The target is bacterial translation initiation factor IF-1, a small protein that helps the ribosome begin protein synthesis.

Target sequence: MAKEEPITVQAVVKEALPNAMFRVELENGHQILAHISGKMRMNYIRITPGDTITVEMSPYDLTRCRIVFRGEPRRKPGDPAGGGRPRPRRR

The binder is a nanobody, starting from this sequence: QLQLVESGGGLVQAGGSMRLSCAASGTISNYVMGWHRQAPGKQRELVAKIFAEYTVYDDSVKGRFTISRDNTKNTVYLQMNSLKVEDTAVYYCAATTTSLDRRTYWGQGTQVTVSS

In silico complex, binder last:
């Protein structure tokens, strides 16, 4: 079984930094540097300030996390389309 | 720039408990805080680390040691229970930045001696 599972959390991108690094704010309010995963780089996924992302934090290095997905883990969607149009405007 | 001062070490009997404290000269909330130890003739090794609510322990101390922090006092603790002679070492507090320039600040260490 997977014994050393990374810690997966949502975050919001606060700032883009050199070398495909980003400052992100975790759901608990703490900020940490994140790097984009190799898979996302190979797929040309762009990350910009304000984006909601999913990061993995390795127990072997709590100073960094890895961006593994743009959007919420329940994806696509989370919300009616996580990344699409936020319906929310129902009010 | 961040200064760390450990306290609470000393002599303790095997099976006993001890709590170490690490007082920081500034805000610790955005640092990865940790405890390392170095026994005579050995390399310094990680004991435990904490960032936000995330904690990691070396396998040799899991279930016996607990790292915690009080951000209002800029203090990190290591509660050590069920101590063994093998836990004898100088214990160091460490703070590692989460910024682009990763840097670690170290305390001067506190001796923990576990007698059988």
């Amino acid at each position: 079984m997977a014994k050393e599972e990374p810690i997966t959390v949502q975050a919001v991108v606060k700032e883009a930094l050199p070398n495909a690094m980003f400052r992100v704010e975790l759901e608990n309010g703490h900020q940490i540097l994140a790097h984009i995963s190799g898979k996302m780089r190979m797929n040309y996924i762009r990350i910009t300030p304000g984006d909601t992302i999913t990061v993995e934090m390795s127990p072997y290095d709590l100073t960094r996390c890895r961006i593994v997905f743009r959007g919420e883990p329940r994806r696509k969607p989370g919300d009616p389309a996580g990344g699409g149009r936020p319906r929310p405007r129902r009010r | 720039q961040l200064q760390l001062v450990e306290s609470g070490g000393g002599l303790v009997q095997a099976g006993g408990s001890m709590r170490l404290s690490c007082a920081a000269s500034g805000t610790i909330s955005n640092y990865v805080m940790g405890w390392h130890r170095q026994a005579p003739g050995k390399q310094r090794e990680l004991v435990a680390k904490i960032f936000a609510e995330y904690t990691v322990y070396d396998d040799s101390v899991k279930g016996r040691f607990t790292i915690s922090r009080d951000n209002t006092k800029n203090t990190v603790y290591l509660q050590m229970n069920s101590l063994k002679v093998e836990d004898t070492a100088v214990y160091y507090c460490a703070a590692t930045t989460t910024s682009l320039d990763r840097r670690t600040y170290w305390g001067q260490g506190t001796q923990v001696t576990v007698s059988s």

The site on IF-1 combines hydrophobic strand residues (Ile7, Val9, Ile32, Leu33, Met57), the strand residue His30, and a loop running from Pro59 to Arg64. Numbering is sequential along each chain and follows no antibody scheme. Every structure and outcome here is computed rather than measured. Each design is compared with its parent, the best design so far, and only improvements are carried forward.

## Design 1: Phe51Tyr

Does Phe51Tyr damage binding to the target?

Prediction: It does; binding suffers. In CDR2, Phe51 lies against the target's His30, Ile32, Met57 and Leu62. With tyrosine, no reliable complex emerges; perhaps this largely nonpolar patch cannot accommodate a hydroxyl.

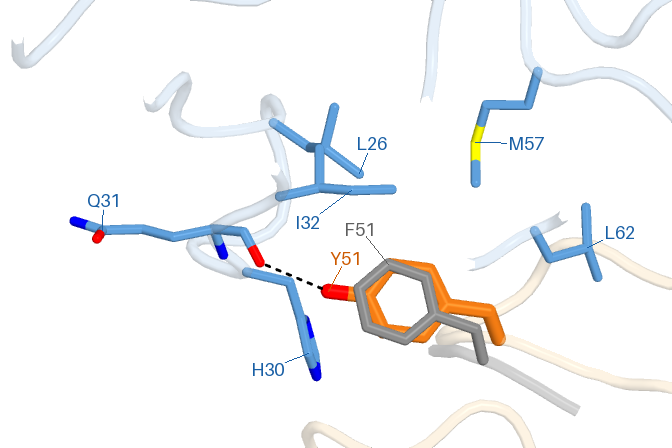
Phe51Tyr, with the old side chain gray, the new one orange, and target residues, including His30, Ile32 and Leu62, blue. The close-ups each come from a single predicted structure, whose polar contacts are dashed; the discussion ignores those that don't recur across predictions.

## Design 2: Ser99Gly

Does Ser99Gly make the binder less effective?

Prediction: No; about equally effective, so the parent stays. Ser99 in CDR3 hydrogen-bonds to target Arg64 through its backbone, while glycine only grazes Arg64 and Leu33. The serine side chain seems to contribute little.

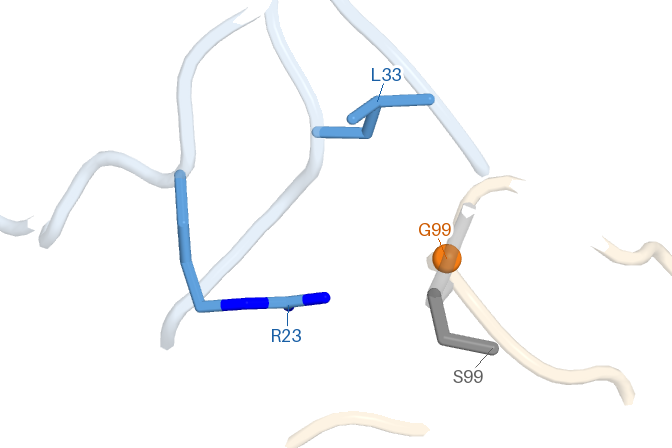
Ser99Gly beside target Arg23 and Leu33.

## Design 3: Ser29Ile

Is Ser29Ile a help, a hindrance, or neither?

Prediction: A large help, and this becomes the parent. In CDR1, a backbone hydrogen bond to target His30 gives way to packing against that residue. Covering the ring with a nonpolar side chain plausibly outweighs the contacts lost elsewhere, with target Tyr60 and Met57.

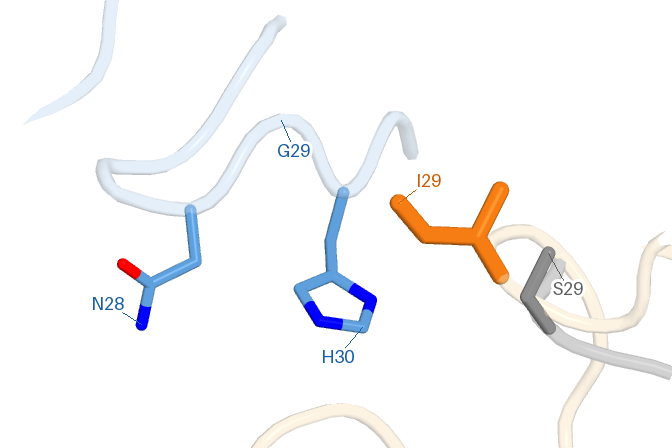
Ser29Ile beside target Asn28, Gly29 and His30.

## Design 4: Positions 29, 32 and 96

How would you rate Ile29Thr, Val32Gly and Thr96His together?

Prediction: Very harmful, most likely. In the parent, Ile29 covers target His30, while Val32 and Thr96 meet the target loop around Thr63. The variant cannot be placed with confidence, and no single substitution can be blamed.

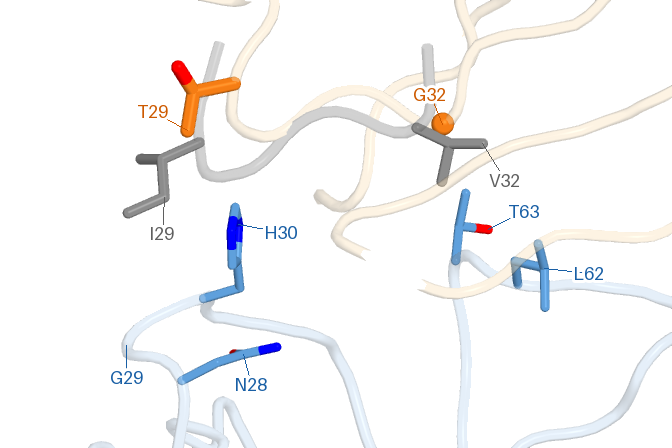
Ile29Thr and Val32Gly with target His30, Leu62 and Thr63.

## Design 5: Phe51Trp

Does Phe51Trp damage binding?

Prediction: It does, severely. Phenylalanine fits among target His30, Ile32 and Leu62, whereas tryptophan leaves the binding arrangement uncertain. Its double ring may be too large for the space.

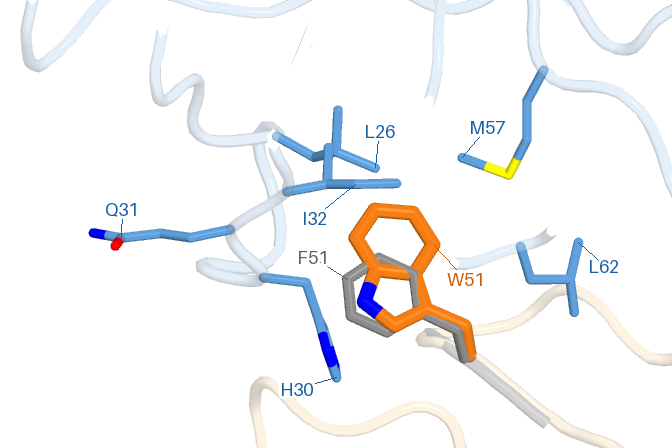
Phe51Trp among target His30, Ile32, Met57 and Leu62.

## Design 6: Positions 52, 54 and 102

Do Ala52Leu, Tyr54Met and Arg102Trp make the binder less effective?

Prediction: Yes, far less effective. The original residues touch target His30, rest on Ile7 and Met57, and form a salt bridge with Asp61, respectively. Without a dependable structure, crowding, a lost ring and a lost charge all remain possible causes.

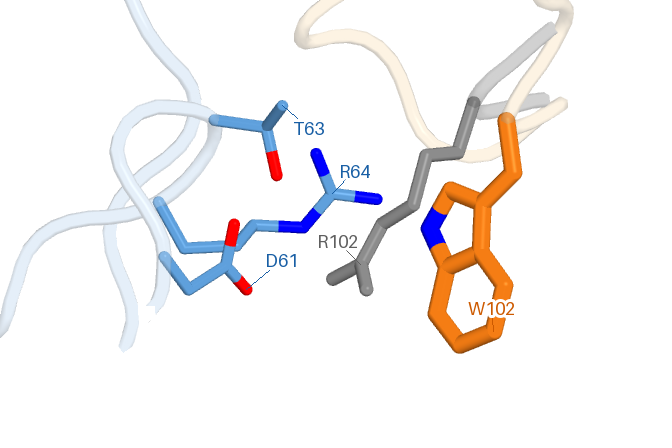
Arg102Trp laid onto the parent's pose, near target Asp61, Thr63 and Arg64.

## Design 7: Ala52Val

What is your verdict on Ala52Val: help, hindrance, or neither?

Prediction: A hindrance. Valine keeps alanine's contact with target His30 and adds Glu27, while hydrogen bonds appear elsewhere. These contacts do not explain the decline.

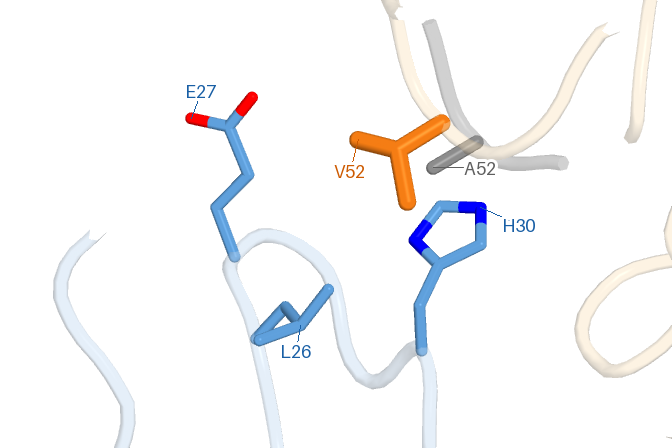
Ala52Val beside target Leu26, Glu27 and His30.

## Design 8: Positions 29, 97 and 102

How do Ile29Asp, Thr97Asp and Arg102Gly rate together?

Prediction: Harmful, most likely. Asp29 trades packing on target His30 for a backbone hydrogen bond, and Gly102 gives up the salt bridge to target Asp61. Position 97 stays peripheral. Either loss could matter, as could the shifts in neighbouring contacts.

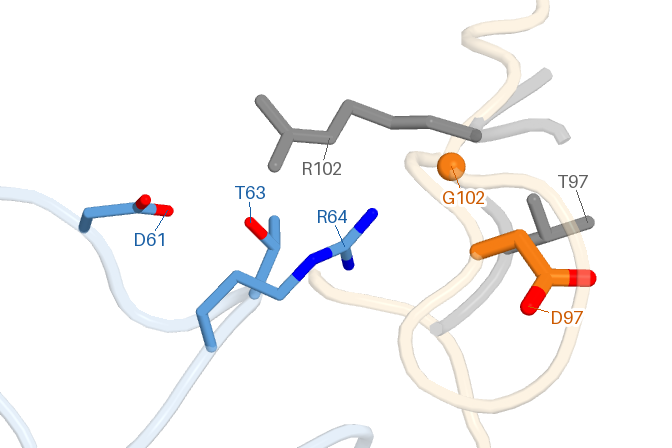
Arg102Gly and Thr97Asp near target Asp61, Thr63 and Arg64.

## Design 9: Positions 29, 54 and 102

Do Ile29Val, Tyr54His and Arg102Lys damage binding?

Prediction: They do; binding suffers badly. The parent's residues engage the target at His30, Ile7 and Asp61, among others. Each replacement keeps some of the old chemistry, yet together they yield no trustworthy complex, leaving the cause unresolved.

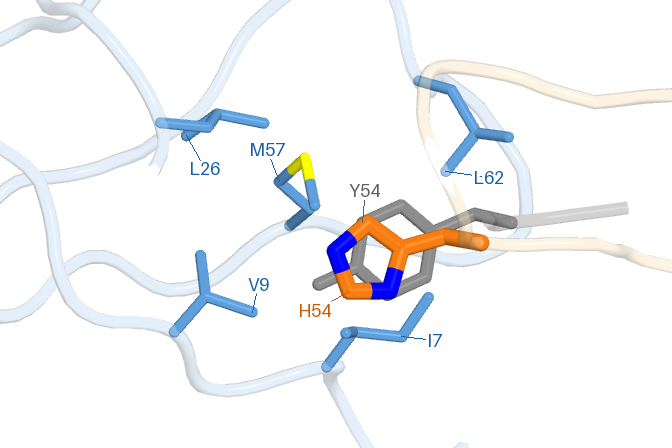
Tyr54His beside target Ile7, Val9 and Met57.

## Design 10: Positions 29, 99 and 102

Do Ile29Lys, Ser99Tyr and Arg102Asp make the binder less effective?

Prediction: Yes, much less. Lys29 still reaches target His30, and Tyr99 spreads over target Arg23 and Gln31 through Leu33, but Asp102 has no lasting partner. Reversing the charge that faces target Asp61 is a plausible cause, though it is not tested alone.

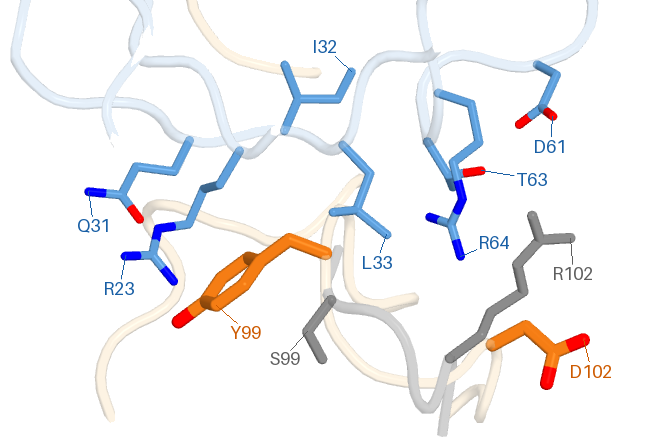
Ser99Tyr and Arg102Asp with target Arg23, Leu33, Asp61 and Arg64.

## Design 11: Tyr54Phe

Is Tyr54Phe a help, a hindrance, or neither?

Prediction: A help, and it joins Ile29 in the parent. The ring stays against target Ile7 and Met57 and now meets Val9 too. Dropping the hydroxyl probably suits these hydrophobic neighbours.

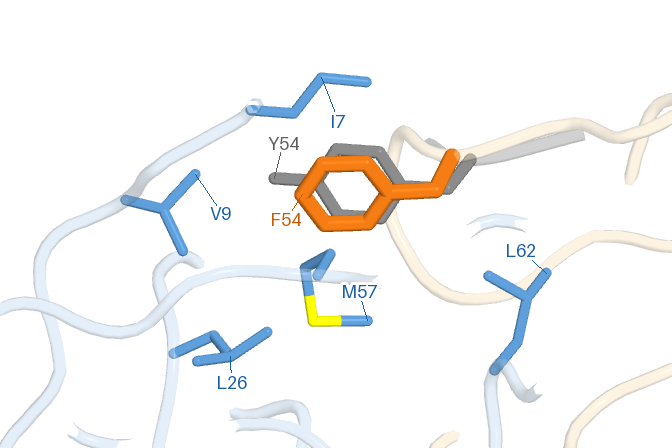
Tyr54Phe beside target Ile7, Val9 and Met57.

## Design 12: Ile29Asp

How would you rate Ile29Asp on its own?

Prediction: Very harmful, most likely. Packing against target Gly29 and His30 is replaced by a backbone hydrogen bond to His30, like the one serine makes. That bond appears a poor substitute for side-chain coverage.

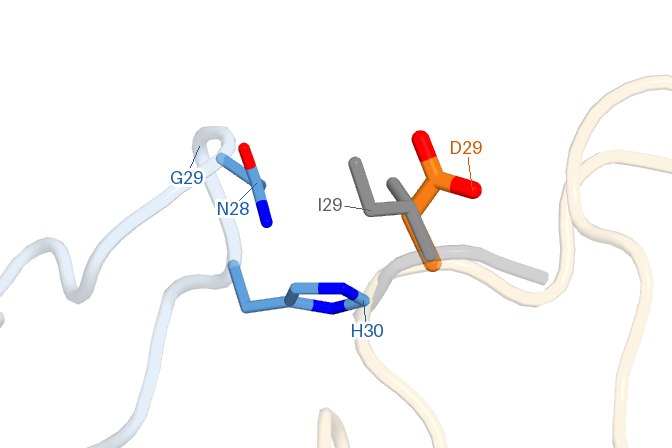
Ile29Asp beside target Asn28, Gly29 and His30.

## Design 13: Phe51Leu

Does Phe51Leu damage binding?

Prediction: It does, greatly. Leucine retains target Ile32 and Leu62 but loses His30. Hydrophobicity alone seems insufficient: alongside tyrosine and tryptophan, this suggests a space suited to a single, unsubstituted aromatic ring.

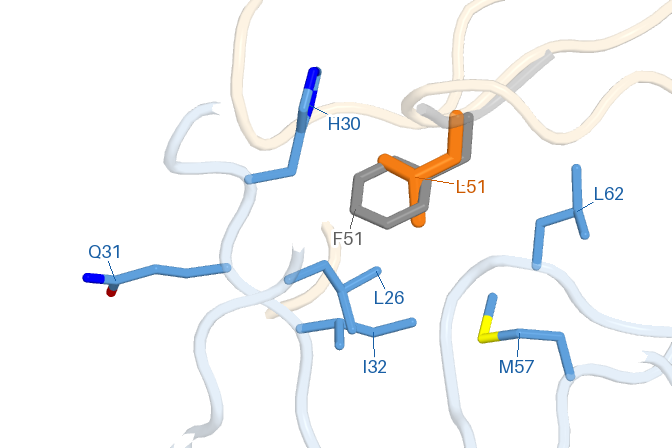
Phe51Leu among target His30, Ile32 and Leu62.

## Design 14: Ile29Tyr

Does Ile29Tyr make the binder less effective?

Prediction: Yes, less effective. Like isoleucine, tyrosine lies on target Gly29 and His30, and it adds hydrogen bonds to Asn28 and His30. The contacts offer no clear reason for the drop.

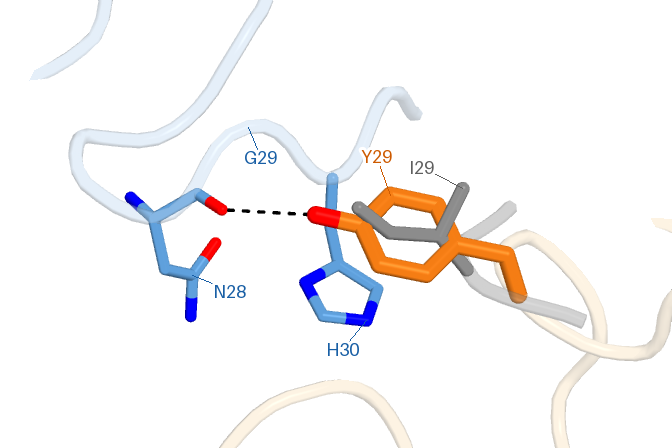
Ile29Tyr beside target Asn28, Gly29 and His30.

## Design 15: Val32Thr

What is your verdict on Val32Thr: help, hindrance, or neither?

Prediction: A major hindrance. Valine rests against target Leu62 and Thr63. Threonine keeps Leu62 and hydrogen-bonds to its backbone, but loses Thr63. Because the two side chains are similar in shape, the added polarity is the likely cost.

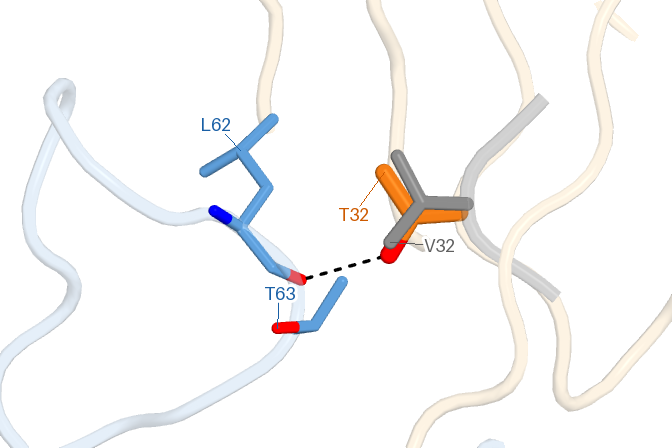
Val32Thr beside target Leu62 and Thr63.

## Design 16: Positions 53, 97 and 100

How do Glu53Gln, Thr97Ser and Leu100Ile rate together?

Prediction: Beneficial, most likely, and all three enter the parent. Glu53 holds a negative charge near target Glu27, whereas neutral glutamine settles against it. Ile100 keeps target Leu33 and gains a backbone hydrogen bond to Arg64, while position 97 remains marginal. Relieved repulsion and the new bond may both contribute, but their effects cannot be separated.

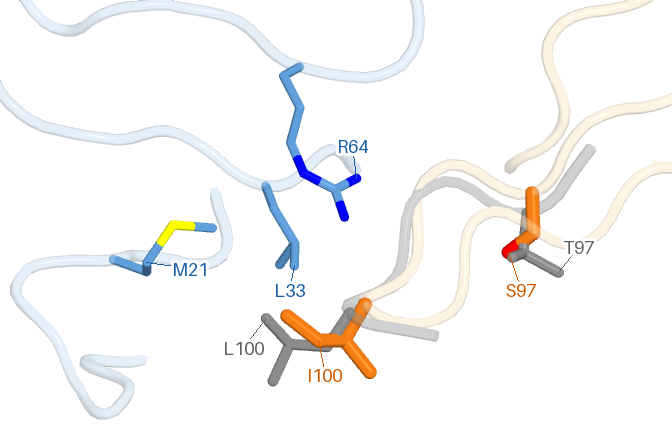
Leu100Ile and Thr97Ser with target Met21, Leu33 and Arg64.

## Design 17: Positions 30, 98 and 102

Do Asn30Tyr, Thr98Phe and Arg102Asn damage binding?

Prediction: They do; binding suffers heavily. In the parent, Asn30 and Thr98 hydrogen-bond to the backbone of target Gln31, and Arg102 pairs with target Asp61. Two bulky rings and a lost charge could disrupt this network, but the modelled complex is too uncertain to say how.

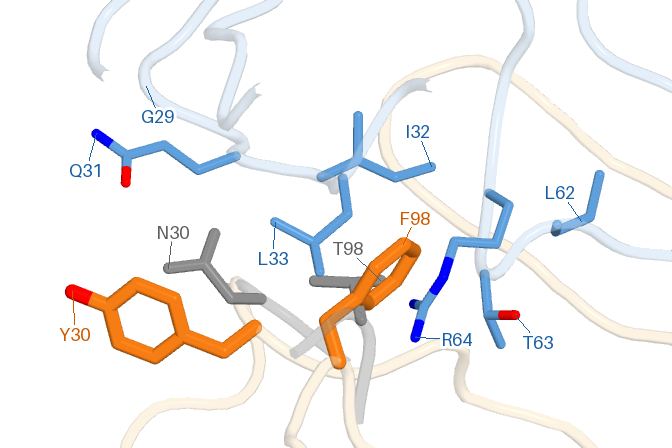
Thr98Phe and Asn30Tyr laid onto the parent's pose, near target Gln31, Ile32 and Arg64.

## What does this target want?

Design 16 is the overall best, predicted to bind far better than the start. It carries Ser29Ile, Glu53Gln, Tyr54Phe, Thr97Ser and Leu100Ile.

Final sequence: QLQLVESGGGLVQAGGSMRLSCAASGTIINYVMGWHRQAPGKQRELVAKIFAQFTVYDDSVKGRFTISRDNTKNTVYLQMNSLKVEDTAVYYCAATSTSIDRRTYWGQGTQVTVSS

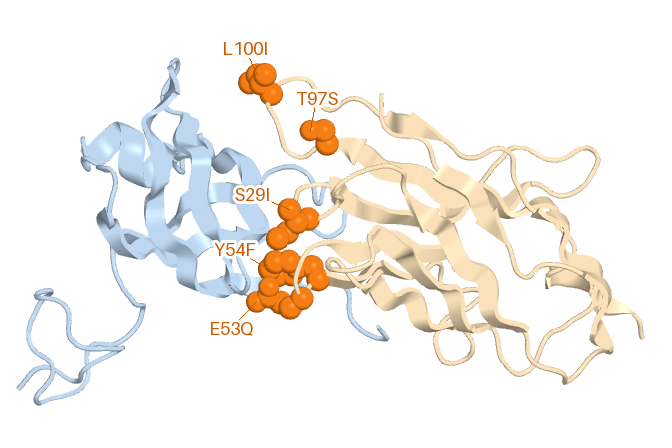
The final complex, with the target pale blue, the binder pale orange, and side chains that differ from the start as orange spheres.

The predictions favor a closely fitted nonpolar centre. On the binder, that means isoleucine at 29 over target His30, valine at 32 against target Leu62 and Thr63, phenylalanine at 51 between target His30, Ile32 and Leu62, and phenylalanine at 54 on target Ile7, Val9 and Met57. At 52, alanine fares better than valine.

Around that centre, the favored design has a neutral residue at 53 beside target Glu27, backbone hydrogen bonds from CDR3 to target Arg64, and Arg102 paired with target Asp61. The evidence here is softer, since positions 53 and 102 change only alongside other substitutions.

The predictions argue against hydroxyls at binder positions 32, 51 and 54, short polar side chains at 29, and a larger ring or an aliphatic chain at 51. On this surface, they repeatedly prefer well-matched packing to an extra hydrogen bond.